The target is a DUF6916 domain-containing protein from Actinomycetes.

Target sequence: MSTWFEADDFSALVGDPFEVVLPDGAVFALTLDEVAVRDAVGGAGPDGTQRRQFSLLFSGPATPVLEQATWTVRHAGLGETALFLVPIGPRDDRMRYEAAFA

Starting nanobody, numbered sequentially along the chain: QVQLVETGGGLVQPGGSLRLSCTASGFTDGEETSNWVRQAPGKGLEWLSSINDEYGRKTYADSVKGRFTISRDNAKNTLYLQMNSLQPDDTAVYFCARRDIDEDYDFRFYWGQGTQVTVSS

All structures and effects on binding described here come from computation, not experiment.

The first mutant carries F107Y and F109L in the binder's CDR3. F107 rests on target I88, while F109 contacts target F84, V86, E98 and A100 and makes backbone hydrogen bonds to R38 and E98. Modeling suggests that the binder gains affinity, and this mutant becomes the parent. Y107 stays on I88. L109 keeps the hydrogen bonds but leaves F84 and A100, and binder N35 now meets F84. Leucine may fit more easily, though neither mutation is tested alone.

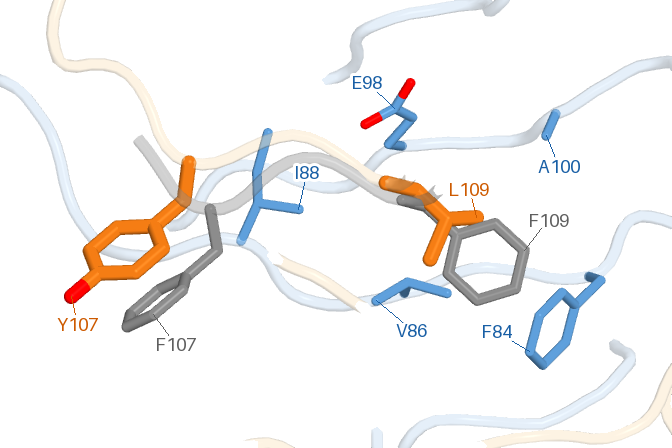
F109L and F107Y (old side chains gray, new orange) beside target F84, V86, I88, E98 and A100 (blue). The close-ups each come from a single predicted structure, whose polar contacts are dashed; the discussion ignores those that don't recur across predictions.

T33V alters a CDR1 residue that grazes target Q68, and L109M replaces the leucine lying on target V86 and E98. The pair is predicted to be strongly detrimental and is dropped. No reliable binding pose emerges, possibly because flexible methionine fills the leucine site poorly.

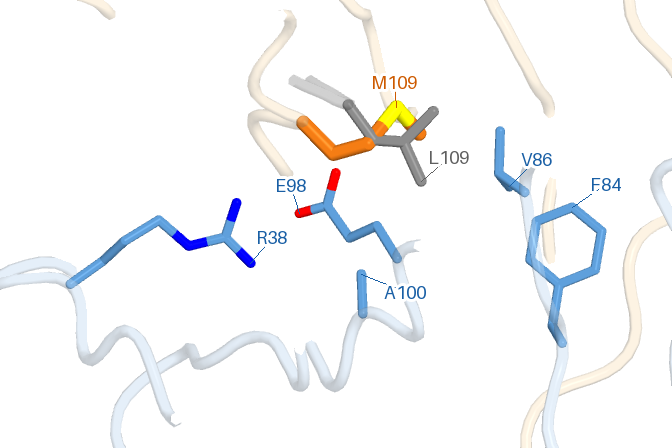
L109M with target R38, F84, V86, E98 and A100.

Y107W enlarges the ring on target I88, while L109T puts a short polar residue where leucine meets V86 and E98. In the model, this seems to hurt binding severely, and the parent stays. The binder cannot be placed with confidence; lost nonpolar contact or crowding by tryptophan could be responsible.

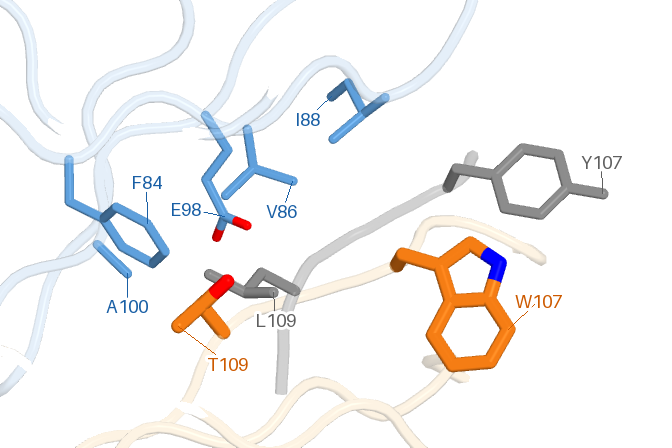
L109T and Y107W with target V86, I88 and E98.

N35H is combined with R99V. Binder N35 hydrogen-bonds to target Q68 and touches F84; binder R99 lies against V86 and I88 and bonds to the P87 backbone. The complex is predicted to form far less readily, so the mutant is set aside. Its geometry is uncertain, but disturbing two hydrogen-bonding residues at once may be costly.

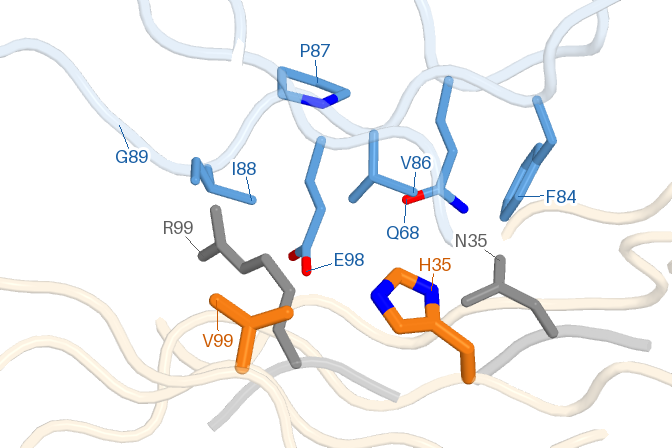
R99V and N35H with target Q68, F84, V86, P87 and I88.

Y107I and L109N replace the binder's ring on target I88 and its leucine on V86 and E98. If these mutations were made, binding is expected to be badly compromised, and the parent is kept. No dependable complex results. The asparagine amide is plausibly a poor partner for nonpolar V86.

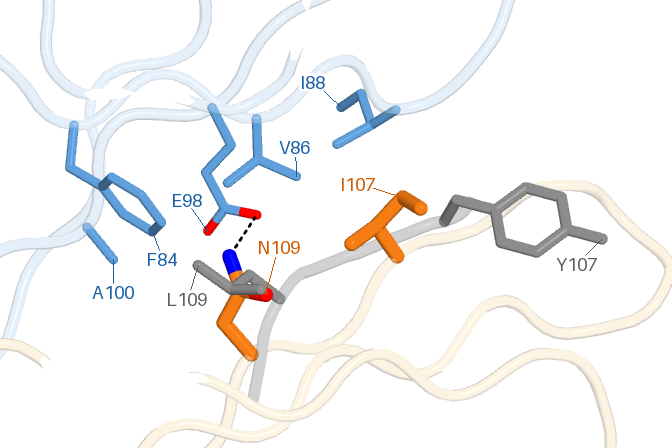
L109N and Y107I with target V86, I88 and E98.

A97I enlarges a CDR3 residue with no persistent target contact, and R99V removes the arginine that reaches target V86, P87 and I88. Modeling indicates a gain in affinity, and both mutations are carried forward. I97 now meets target F84, while V99 retains only V86. The binder shifts: its Q39 trades target A102 for W4, its P41 reaches P46, and its L45 exchanges A100 for a backbone bond with A82. Added hydrophobic contact at F84 may explain the gain, and R99V is evidently tolerable in this combination.

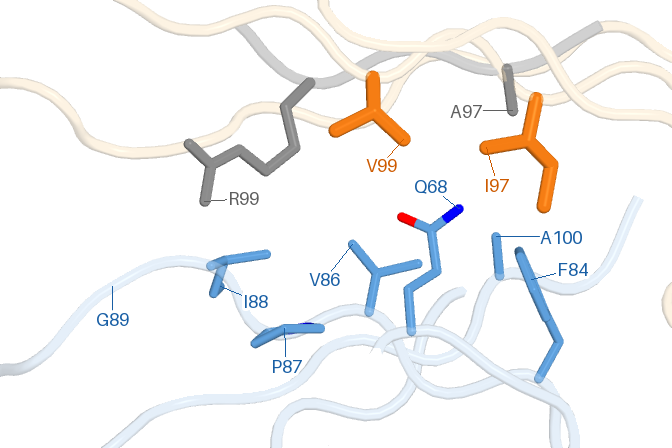
R99V and A97I with target F84, V86, P87 and I88.

L109S shortens the side chain on target V86 and E98, and Y110F removes a hydroxyl from a binder residue without lasting target contact. The computed verdict is strongly detrimental, leaving the parent unchanged. The model finds no convincing pose, probably because serine is too small and polar to stand in for leucine.

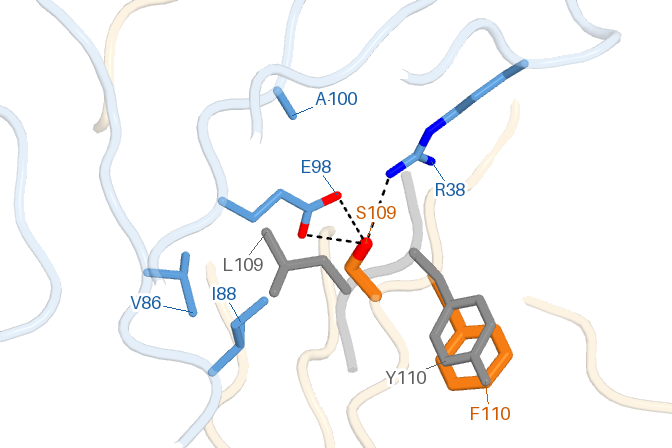
L109S and Y110F with target R38, V86 and E98.

D100G and Y107H both lie in CDR3. D100 has no steady partner on the target, whereas Y107 meets target I88 through packing and a backbone hydrogen bond. The pair seems to help modeled binding and defines the new parent. H107 keeps the packing without that bond, and the pose moves again. Binder D106 forms a salt bridge with target R91, binder L45 returns to A100 from A82 and L83, binder P41 leaves P46, and binder R108 nears the like-charged R38. Glycine may let the loop settle differently, but its contribution is not isolated.

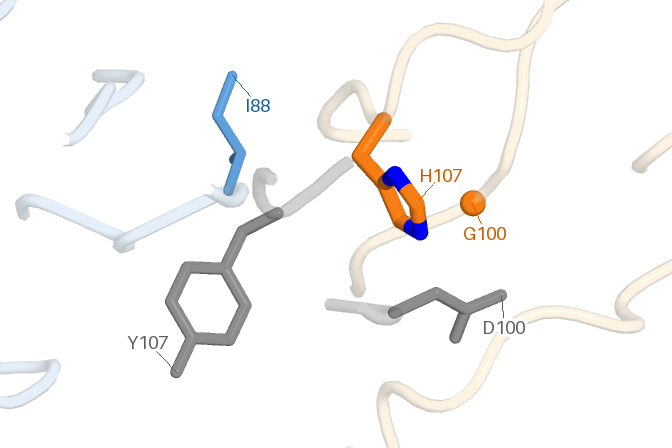
Y107H and D100G with target I88, the old binder superposed on the new pose.

T33V, at the fringe of target Q68, is now paired with H107Y, on target I88. The complex is predicted to form about as readily, and the parent stands. Both contacts persist. This tolerance points to L109M as the likelier cause of the earlier loss with T33V, although the parent differed.

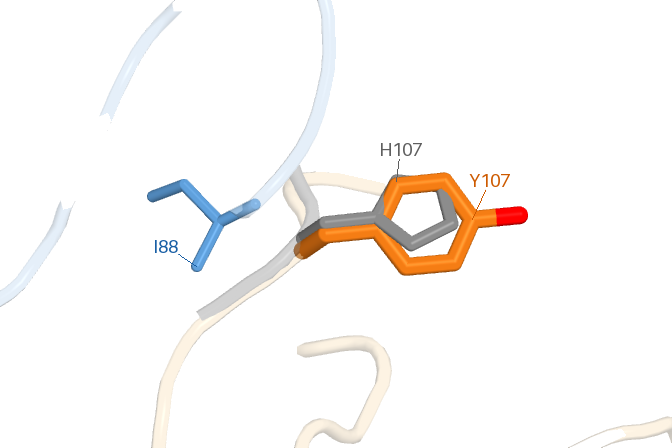
H107Y with target I88.

S50L changes a CDR2 serine that brushes target Q68, and L109Y places a phenol where leucine meets V86 and E98. Were both made, binding would be severely compromised according to the prediction, so neither is kept. Without a trustworthy pose, crowding at either position is only a conjecture.

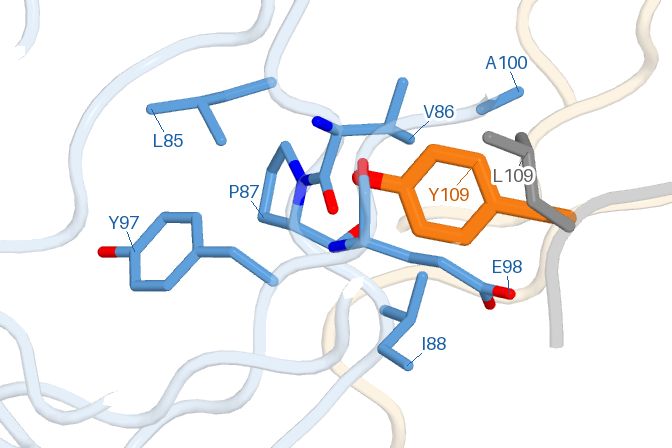
L109Y, superposed on the parent's pose, with target V86, P87, I88 and E98.

G30D adds a charge at a CDR1 position lacking stable target contact, while H107Y changes the ring on target I88. Modeling suggests that the binder retains its affinity, and the parent is not replaced. Y107 still lies on I88, and binder Q39 loses target W4 at no evident net cost.

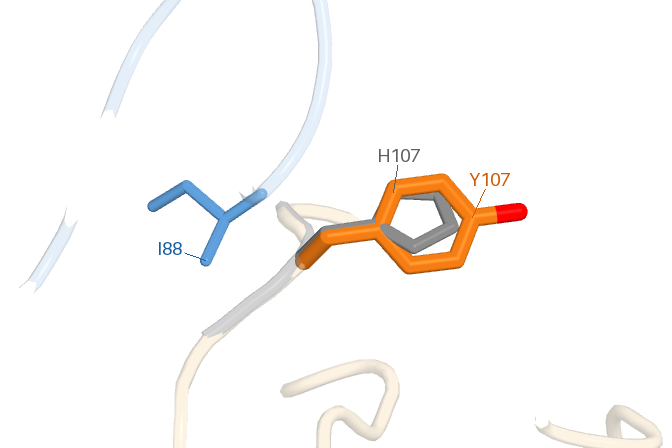
H107Y beside target I88.

N35Y and R108Y replace two polar binder residues. N35 hydrogen-bonds to target Q68. R108 forms a salt bridge with target E98, bonds to S55 and lies against L57, near the positive R38 and R96. The mutant is computed to be detrimental and is discarded. Y35 contacts Q68, F84 and V86, while Y108 keeps only L57. Binder H107 gains a backbone bond to R96, and binder L109 reaches I88. The new contacts apparently do not repay the lost salt bridge and hydrogen bonds.

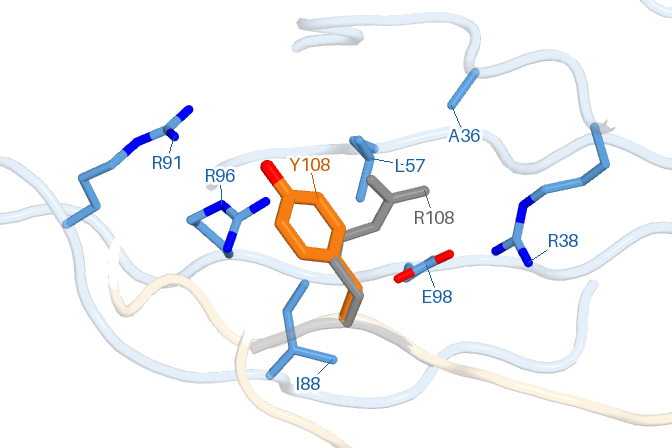
R108Y with target R38, L57, R96 and E98.

H107Y and L109Y introduce tyrosines at the binder positions facing target I88 and the V86/E98 patch. This seems to hurt predicted binding greatly, and the parent remains. No credible pose is found. Because H107Y is tolerated in other mutants of this parent, L109Y is the probable cause. The starting phenylalanine was accommodated, so the hydroxyl or the altered surroundings may matter more than ring size.

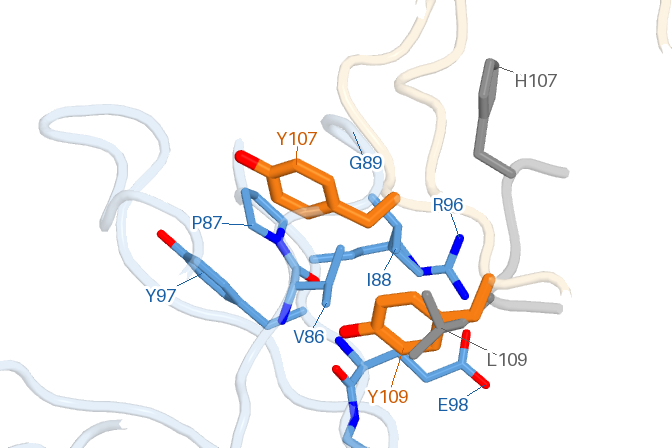
L109Y and H107Y, superposed on the parent's pose, with target V86, I88 and E98.

E54Y changes a CDR2 residue with no regular target contact, alongside H107Y at target I88. In the model the complex forms about as readily, and neither mutation is adopted. Y54 finds no steady partner and Y107 preserves the I88 contact, which may explain the indifference. Binder W111 also touches target F54 and S55, without apparent benefit.

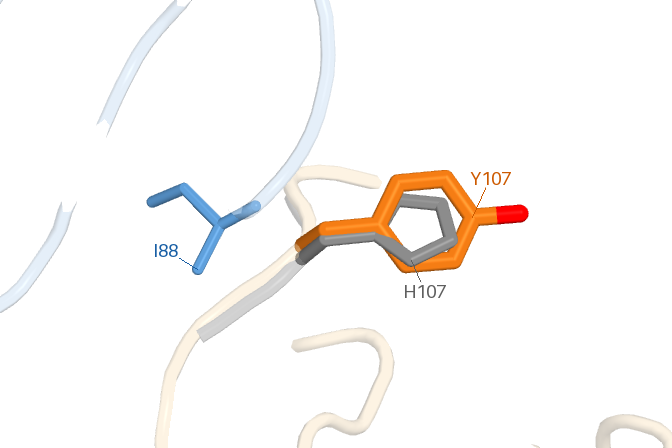
H107Y next to target I88.

R108H replaces the binder's salt-bridge partner for target E98, and L109D makes the side chain on V86 and E98 acidic. With these mutations, binding is expected to be heavily compromised, and the parent is retained. The pose is unresolved, but a carboxylate beside E98 would likely be repelled, especially with the arginine gone.

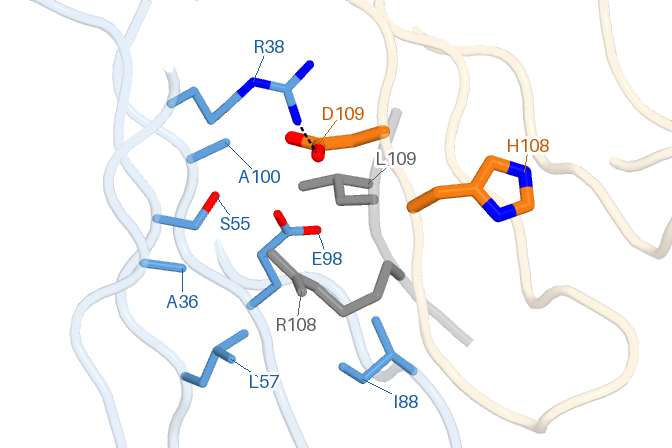
L109D and R108H with target R38, S55, L57 and E98.

V99R restores arginine where valine now only skims target V86, P87 and I88, and D106Y removes the acid paired with target R91. Modeling suggests essentially unchanged affinity, so the parent stays. R99 regains its packing on V86 and I88 and its bond to the P87 backbone. Y106 leans on R91 without a salt bridge, and binder R108 loses its bond to S55. Gains and losses may cancel.

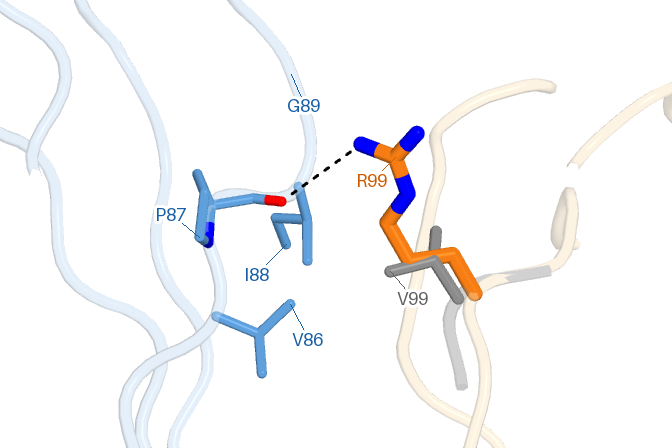
V99R with target V86, P87, I88 and G89.

The best design carries A97I, R99V, D100G, F107H and F109L, and is predicted to bind far better than the starting nanobody.

Final sequence: QVQLVETGGGLVQPGGSLRLSCTASGFTDGEETSNWVRQAPGKGLEWLSSINDEYGRKTYADSVKGRFTISRDNAKNTLYLQMNSLQPDDTAVYFCIRVGIDEDYDHRLYWGQGTQVTVSS

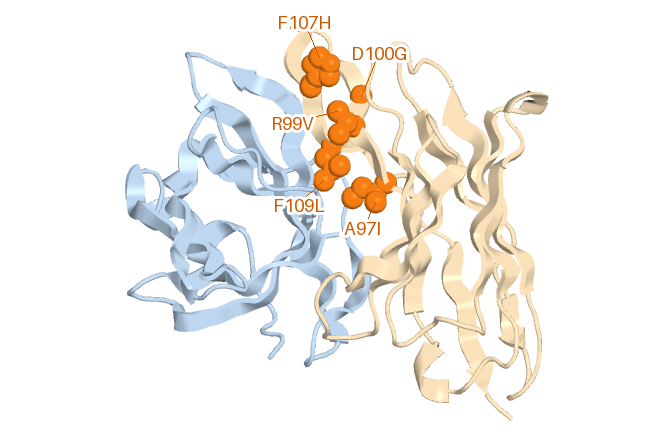
The final complex, with the target pale blue, the binder pale orange and side chains that differ from the start as orange spheres.

The predictions favor a binder that covers the target's strands with both CDR3 and framework residues. Binder V37 and W47 lie on target F84, L45 and W111 on A100, and Q39 and F95 on A102; these framework positions were not varied. Leucine is favored at binder position 109, with its side chain on target V86 and E98 and its backbone bonded to R38 and E98. Histidine and tyrosine serve about equally at 107, against target I88. Isoleucine at 97 and glycine at 100 each belong to a beneficial pair, and 99 accepts valine or arginine.

The predictions also favor keeping binder R108 for target E98 and binder N35 for target Q68, whereas the D106 salt bridge appears replaceable, at least alongside R99. Mutations at the peripheral binder positions 30, 33 and 54 show no benefit. Above all, the models argue against polar, acidic, methionine or tyrosine side chains at 109: every such mutant, though always carrying a second mutation, suffers a large predicted loss.